Target, the Fe2OG dioxygenase domain of prolyl 3,4-dihydroxylase OGFOD1 from Ostreococcus tauri: GAVDCSCNIYTSGCHLLCHDDVIGTRKISYIIYLSDPDCDWLAVDGGQLELYASDRRTVPTHTPVVSILPSWNSMVMFEVSPGRSFHAVREVSAEMKTRVSISGWFHT

Starting design, a 73-residue minibinder: GFDWRLMPLNEDEAAMRGLRDYVLGLLEEDRDDFEERKRRGELRQPPFQDPINLEALLKKFGLEPILDIIDAQ

Folding the sequences together gives this model.
Amino acid sequence: GAVDCSCNIYTSGCHLLCHDDVIGTRKISYIIYLSDPDCDWLAVDGGQLELYASDRRTVPTHTPVVSILPSWNSMVMFEVSPGRSFHAVREVSAEMKTRVSISGWFHT
Amino acid sequence: GFDWRLMPLNEDEAAMRGLRDYVLGLLEEDRDDFEERKRRGELRQPPFQDPINLEALLKKFGLEPILDIIDAQ
Repeated sequence: GAVDCSCNIYTSGCHLLCHDDVIGTRKISYIIYLSDPDCDWLAVDGGQLELYASDRRTVPTHTPVVSILPSWNSMVMFEVSPGRSFHAVREVSAEMKTRVSISGWFHT
Repeated sequence: GFDWRLMPLNEDEAAMRGLRDYVLGLLEEDRDDFEERKRRGELRQPPFQDPINLEALLKKFGLEPILDIIDAQ
């Protein structure tokens, strides 16, 4: 694909349903968080990256096992693994804060 | 499970703020359209996205060490 990287904005109500990023030759997913540097991002604001475990049948668990706040000046990376790398973005509920990030995929 | 990691970026604060401001500028150019579609129920997921050239953007702000981290995988 022509597009390997995007900047993203999540405003109140935005979310991303659980998926495993398996498209084409993707090997690594990364997210660079550029949330508000002057205001702490709190759990009540939503927008956490939620990581799920999966079973032998490649079915994600009902609830996430890890939740990661989209904190300013941090980066998450994870391997793209078919039926394993399930993740979602919890709905943003903050009205006065904006979840801004750069996300993309590294290919081999 | 799968392998993942979270790391703080120890980059120049002014450079990171410059990057954020630039990204917000891109997103604001299309913001009215995004909010209108959201009001109509046409956008629930994914969030608004704008494609970028990451290498060029990071070089613009002197943030090449971030590329080095990604490339080391």

The site consists of target strands and their adjoining loops. The binder's first strand pairs with the target backbone at Met75 and Met77, while its long first helix runs past target Trp72, Leu34, Ile102 and Cys7 toward Thr11. The following stretch of binder tracks target His15, Ile9 and Cys5, and the last two helices cover target Tyr30, Ile32, Met75 and Phe106.

All structures here are predictions, and each effect on binding is assessed from the computed interface, with nothing measured. Every mutant is made from the best design so far, the incumbent, and compared with it.

## Mutant 1: L6I

L6I performs about as well as the starting design in silico. Leu6, in the binder's first strand, lies against target Ile68 and Val76. Isoleucine keeps Val76 and trades Ile68 for target Ser74, so moving the branch point appears to shift the contact without improving it. Leu6 stays.

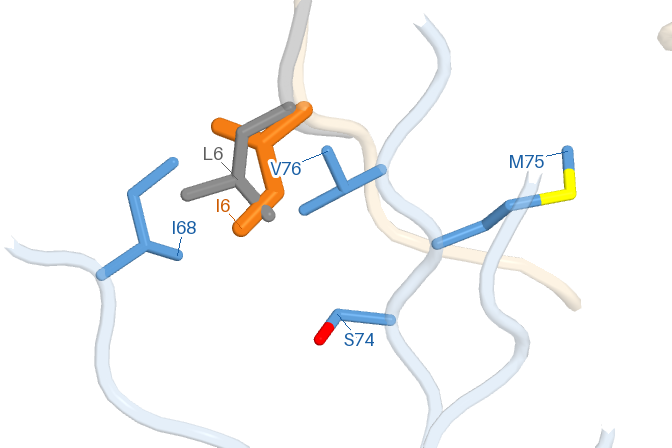
L6I, with the old side chain in gray, the new one in orange, and target Ile68, Ser74, Met75 and Val76 in blue. In every panel, a dashed line is a polar contact in that particular model; the discussion ignores those that don't recur across predictions.

## Mutant 2: D3N

The predicted effect of D3N is neutral. Asp3, in the binder's opening loop, makes a backbone hydrogen bond with target Glu79, but the two negative charges sit close together. Asparagine keeps that bond, removes the like charge and adds a side-chain hydrogen bond to Glu79. The chemistry looks favorable, and the contacts do not explain the lack of benefit. The incumbent stands.

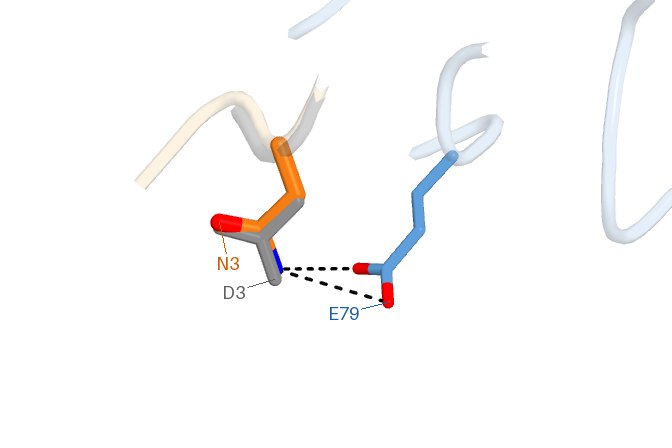
D3N beside target Glu79.

## Mutant 3: R20K

R20K comes out level with the incumbent in silico. From the binder's first helix, Arg20 donates a hydrogen bond to the backbone of target Leu34 and rests against Leu34, Pro37 and Trp72. Lysine reproduces all of this, suggesting that either long, positive side chain suits the position. Arg20 is retained.

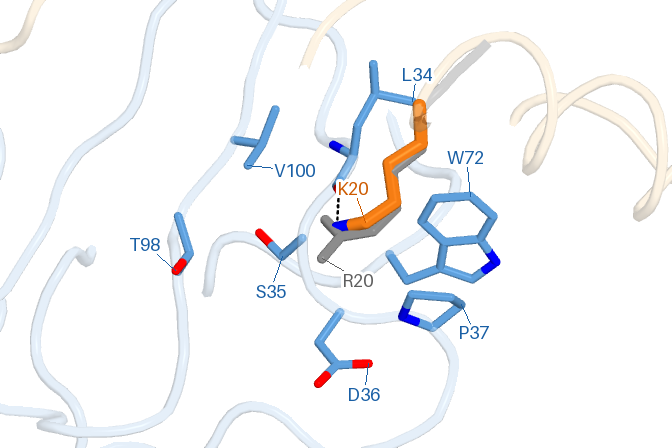
R20K among target Leu34, Pro37, Trp72 and their neighbors.

## Mutant 4: D71R

D71R outperforms the incumbent in silico. Asp71, in the binder's third helix, only grazes target Phe106, and arginine makes similarly faint contact with target Val3 and Phe106. Elsewhere, binder Ile66 gains contact with target Met75. The charge reversal may help the helix settle against the target, but the direct contacts explain little. D71R is carried forward.

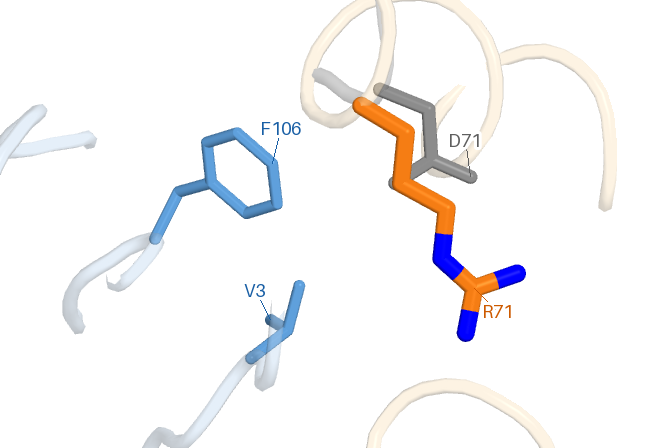
D71R with target Val3 and Phe106.

## Mutant 5: I52V

I52V has no appreciable predicted effect. Binder Ile52, in a loop, bonds to the backbone of target Cys5 and touches target Cys5, Ser6, Cys7 and Ile102. The smaller valine keeps the bond and both cysteines but loses Ser6 and Ile102. Binder Val23 gains target Ile9 and Val100, while binder Leu27 leaves Cys7, so gains and losses may cancel. Ile52 stays.

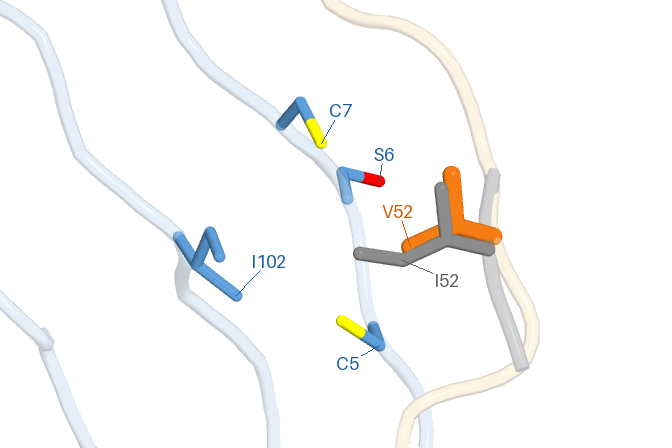
I52V with target Cys5, Ser6, Cys7 and Ile102.

## Mutant 6: F2T

For F2T, the predicted effect is neutral. The ring of Phe2, in the binder's opening loop, contacts target Leu51, Phe78, Arg84 and Ser85. Threonine still meets Phe78 and Ser85, and forms hydrogen bonds with the backbone of target Glu79 and Arg84. Farther off, binder Phe34 loses target Cys14. Polar bonds plausibly compensate for the reduced nonpolar contact. The change is not kept.

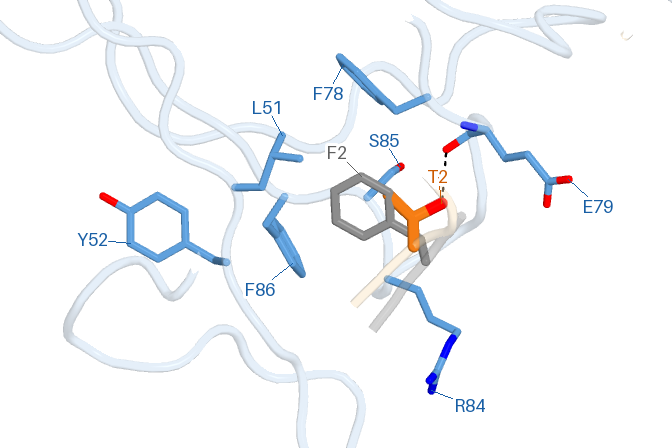
F2T near target Leu51, Phe78, Glu79, Arg84 and Ser85.

## Mutant 7: D3A

D3A matches the incumbent in silico. Alanine preserves the binder's backbone pairing and contact with target Glu79, and its backbone also bonds to that glutamate's side chain. As with asparagine, removing the negative charge brings no gain, so the repulsion probably costs little here. Asp3 remains.

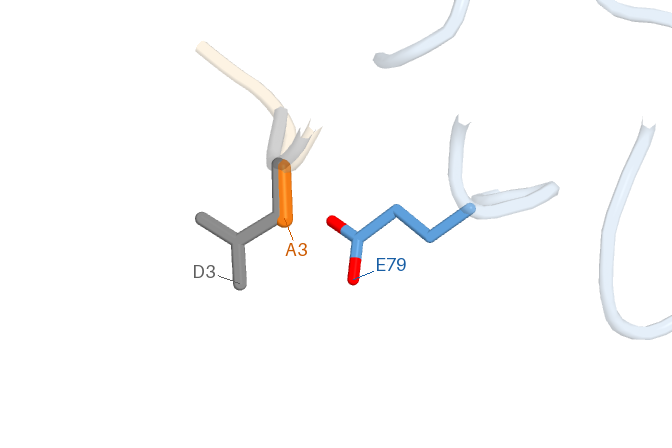
D3A beside target Glu79.

## Mutant 8: G1Y

G1Y underperforms in silico. At the binder's N terminus, the backbone of Gly1 forms a hydrogen bond to target Arg84. Tyrosine loses the bond and only brushes that arginine. Binder Asp3 also sits less closely against target Glu79, although binder Phe34 gains target Ile9. The bulky ring may unsettle the terminus without finding a surface of its own. Gly1 is kept.

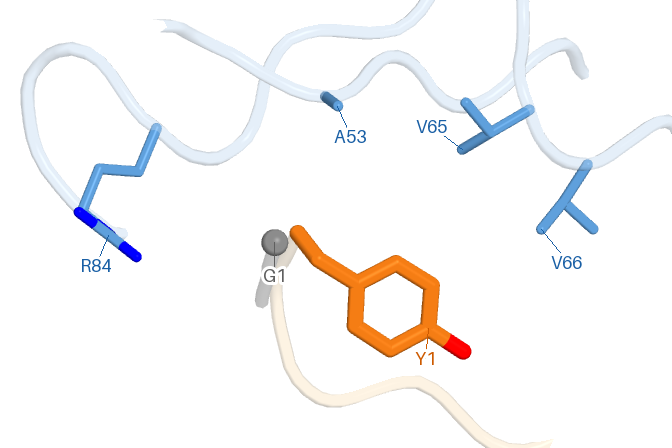
G1Y with target Ala53, Val65, Val66 and Arg84.

## Mutant 9: L24V

The prediction for L24V is essentially unchanged. Leu24, on the binder's first helix, makes only glancing contact with target Val100, whereas valine sits more firmly against it. This small hydrophobic contact seems too minor to matter, or may be offset by valine's weaker preference for helices. The incumbent holds.

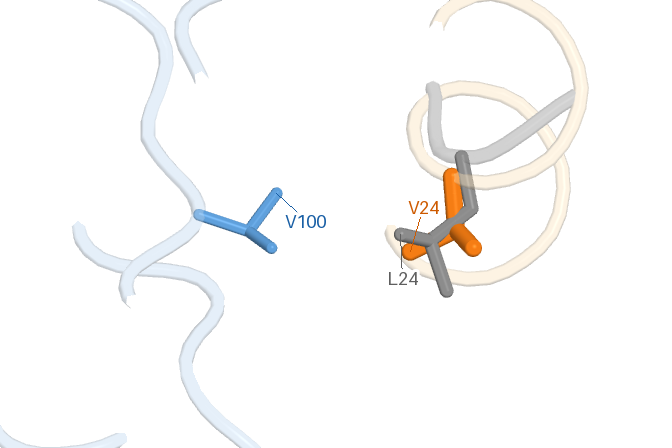
L24V next to target Val100.

## Mutant 10: L43I

L43I is neutral in silico. Position 43 lies in a binder loop, where neither leucine nor isoleucine keeps a consistent contact with the target. Exchanging such similar side chains presumably leaves the interface as it is. Leu43 stays.

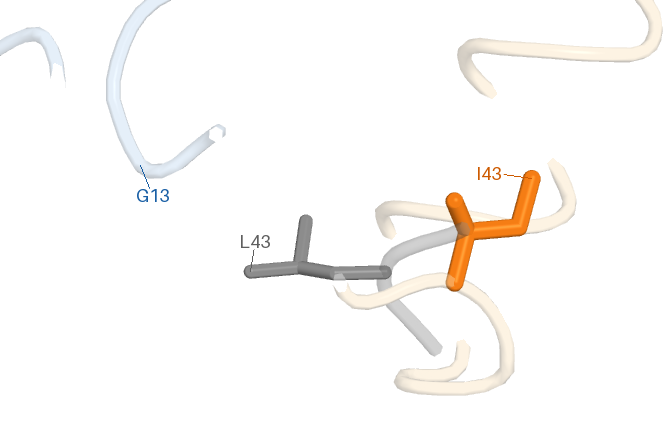
L43I with target Gly13.

## Mutant 11: L27Y

The predicted effect of L27Y is positive. Leu27, on the binder's first helix, contacts target strand residues Cys7 and Ile9. Tyrosine gives up Cys7, keeps Ile9 and reaches target Thr11 in the adjoining loop. Its longer, flat side chain may span this strand-to-loop surface better.

The shift extends beyond the ring. Binder Val23 gains target Val100 and binder Pro47 gains target Asn8, while binder Asp3, Ile66 and Leu67 lose close contact with target Glu79, Met75 and Val3, respectively. The incumbent is now L27Y/D71R.

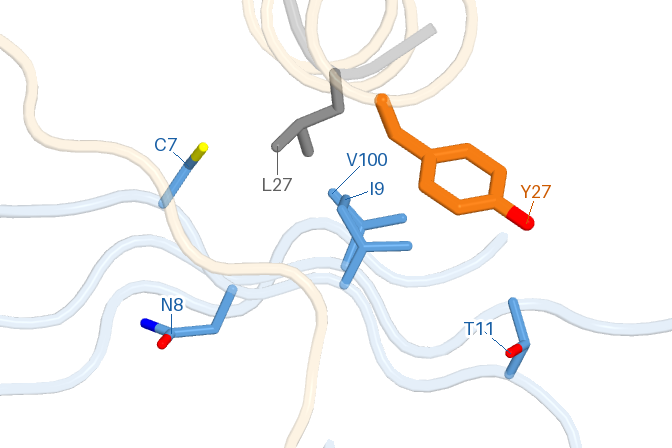
L27Y with target Cys7, Asn8, Ile9, Thr11 and Val100.

## Mutant 12: I52V

Repeated with Tyr27 in place, I52V again has a neutral predicted effect. Valine retains the backbone bond to target Cys5 and contact with Cys5 through Cys7, but loses target Ile102. The backbones of binder Gly1 and Leu9 gain hydrogen bonds to target Arg84 and Asn73, respectively, and binder Pro47 leaves target Asn8. Isoleucine's extra carbon appears dispensable in both backgrounds, though the incumbent keeps it.

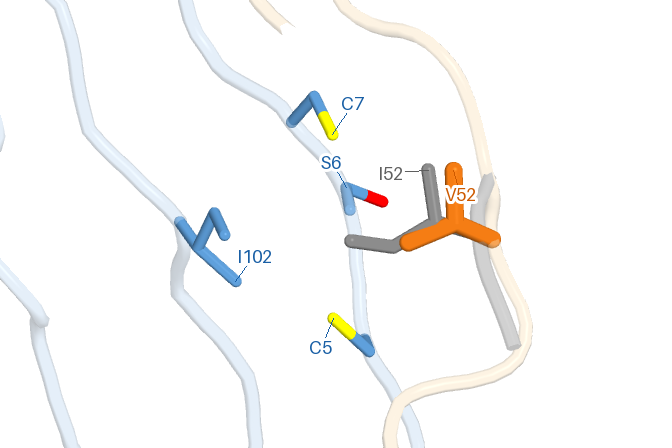
I52V alongside target Cys5, Ser6, Cys7 and Ile102.

## Mutant 13: E35N

E35N has a negative predicted effect. Glu35, on the binder's first helix, forms a hydrogen bond to target Thr11, while the shorter, uncharged asparagine makes no lasting target contact. Binder Tyr27 also loses Thr11, and binder Arg20 and Pro47 no longer nestle against target Leu34 and Asn8, respectively. Glutamate's reach probably helps hold the helix against this target loop. Glu35 is retained.

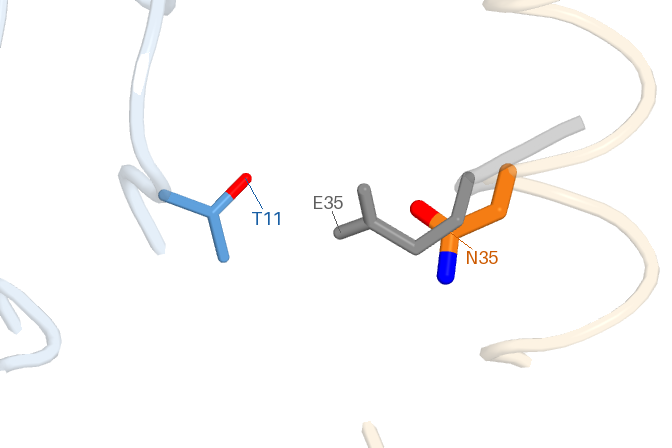
E35N beside target Thr11.

## Mutant 14: L6F

L6F ties with the incumbent in silico. On the binder's first strand, phenylalanine keeps target Ile68 and Val76 and adds Ser74. Binder Glu11 and Glu13 gain hydrogen bonds to target Asn73 and Trp72, respectively, and binder Met16 meets target Leu34, while binder Gln73 loses target Ile28. Together with L6I, this suggests that several hydrophobic shapes serve equally well here. Leu6 remains.

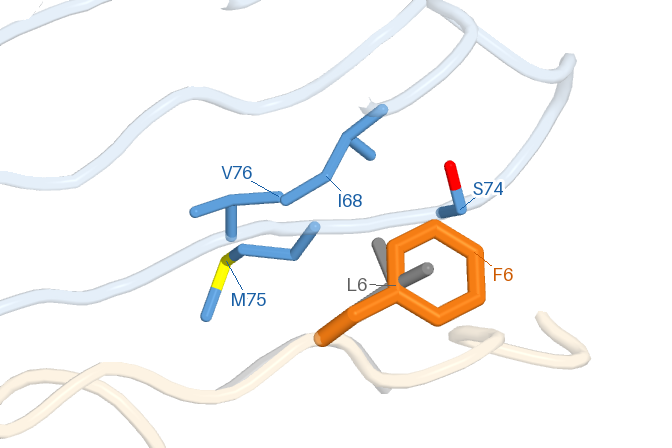
L6F with target Ile68, Ser74, Met75 and Val76.

## Mutant 15: D50P

With D50P, predicted binding hardly moves. Asp50, in the binder's second strand, pairs with the backbone of target Cys7. Proline, which can still accept a backbone hydrogen bond, keeps the pairing and lays its ring against Cys7. Among other shifts, binder Val23 gains target Ile9, binder Arg20 trades target Pro37 for Ser35, and binder Pro47 loses target Asn8. The backbone seems to matter more than the side chain. Asp50 stays.

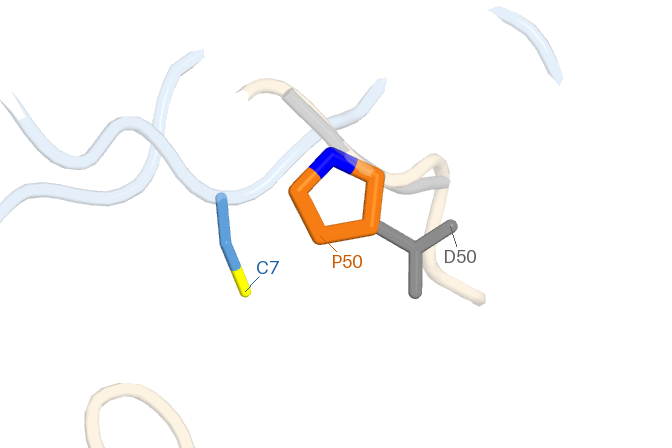
D50P next to target Cys7.

## Mutant 16: L54F

L54F neither outperforms nor underperforms in silico. Leu54, in the binder's second helix, touches target Cys5 and Tyr30. Phenylalanine keeps both and extends to target Val3, Ile32 and Ile102. This hydrophobic patch apparently has room for a ring, but the contacts leave it unclear why wider coverage does not help. The change is set aside.

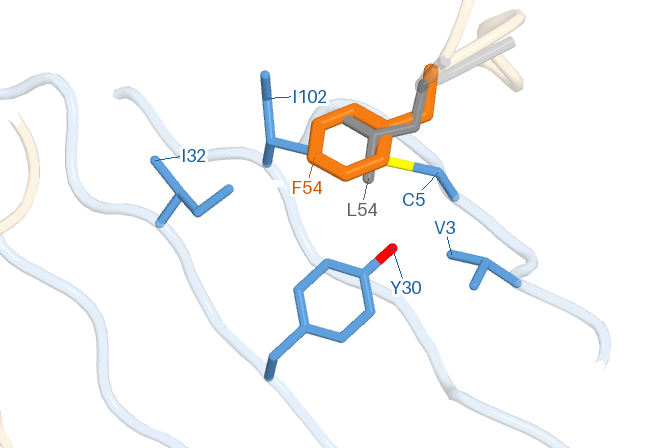
L54F among target Val3, Cys5, Tyr30, Ile32 and Ile102.

## Mutant 17: P47F

In silico, P47F outperforms the incumbent. Pro47, in the loop before the binder's second strand, contacts target Asn8 and Tyr10. Phenylalanine keeps both and adds target Cys14 and Leu16. The backbone bond with target His15 passes from binder Gln45 to binder Pro46, which now also rests against that histidine. The large nonpolar ring plausibly bridges the target's strand and loop, and removing proline's constraint may let the binder backbone adjust. P47F joins the incumbent.

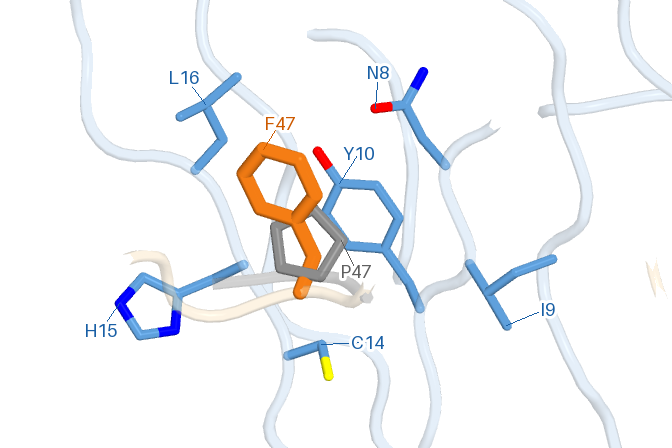
P47F with target Asn8, Tyr10, Cys14, His15 and Leu16.

## Mutant 18: Q73A

The predicted effect of Q73A is negligible. The binder's C-terminal Gln73 touches target Met77, and alanine does the same. The glutamine amide therefore seems to contribute little. Gln73 is kept.

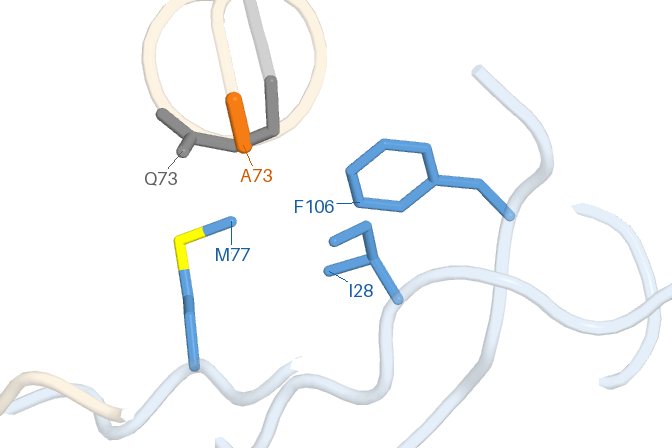
Q73A with target Ile28, Met77 and Phe106.

## Mutant 19: P46S

P46S performs on a par with the incumbent in silico. Pro46, in a binder loop, lies against target His15 and bonds to its backbone. Serine loses both interactions and contacts target Tyr10 instead. The loop may have an alternative arrangement that serves about equally well. Pro46 stays.

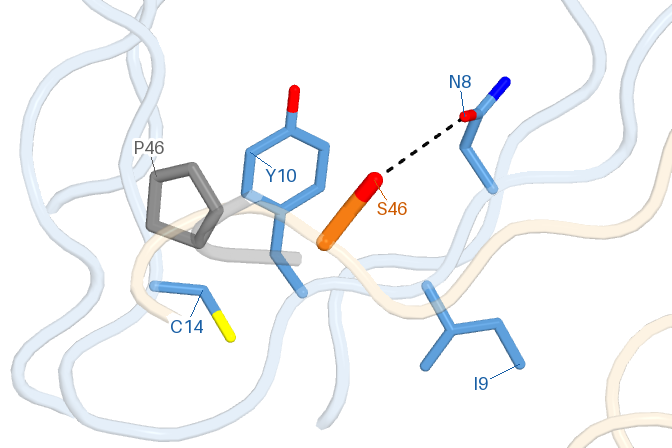
P46S, with the old binder laid onto the new pose, near target Asn8, Ile9, Tyr10 and Cys14.

## The resulting design

The best design overall is L27Y/P47F/D71R. It outperforms the start in silico by a large margin, and its interface is predicted with confidence.

Final sequence: GFDWRLMPLNEDEAAMRGLRDYVLGLYEEDRDDFEERKRRGELRQPFFQDPINLEALLKKFGLEPILDIIRAQ

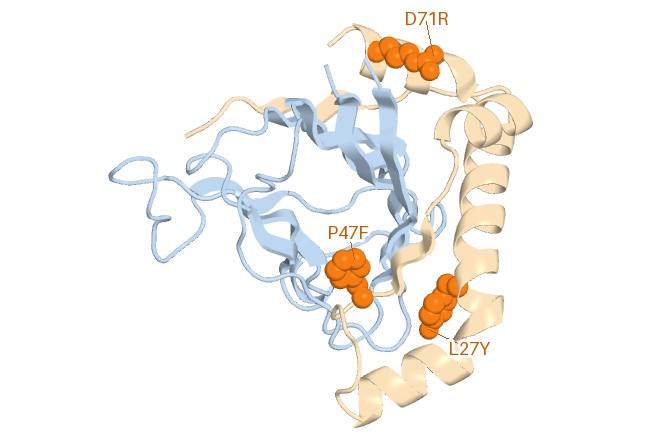
The whole final complex, with the target in pale blue, the binder in pale orange and the side chains that differ from the start as orange spheres.

## What the predictions favor

The modelled interface rests on backbone pairing along two target segments. Binder Asp3, Arg5, Met7 and Leu9 pair with target Glu79, Met77, Met75 and Asn73, while binder Phe48, Asp50 and Ile52 pair with target Ile9, Cys7 and Cys5. Around these, binder Trp4, Leu19, Val23, Ile66, Ile69 and Ile70 cover hydrophobic surface, binder Arg17 forms a salt bridge with target Asp38, and binder Lys38 bonds to target Thr11 and Ser12. These surrounding side chains are never varied, so their roles are inferred from contacts alone.

The clearest preferences lie opposite target Asn8 through Leu16. Here the predictions favor tyrosine at binder position 27, phenylalanine at 47, and a glutamate at 35 that reaches target Thr11. They also favor arginine over aspartate at binder position 71, for reasons the contacts leave uncertain.

Other binder positions are permissive. Position 6 accepts leucine, isoleucine or phenylalanine, 20 accepts arginine or lysine, 52 accepts isoleucine or valine, and 2 accepts phenylalanine or a hydrogen-bonding threonine. Extra bulk at 54 and removal of the charge at 3 bring no predicted gain. The changes to avoid, according to the predictions, are a bulky tyrosine in place of binder Gly1 and a shortening of binder Glu35 to asparagine, each of which gives up a hydrogen bond to the target.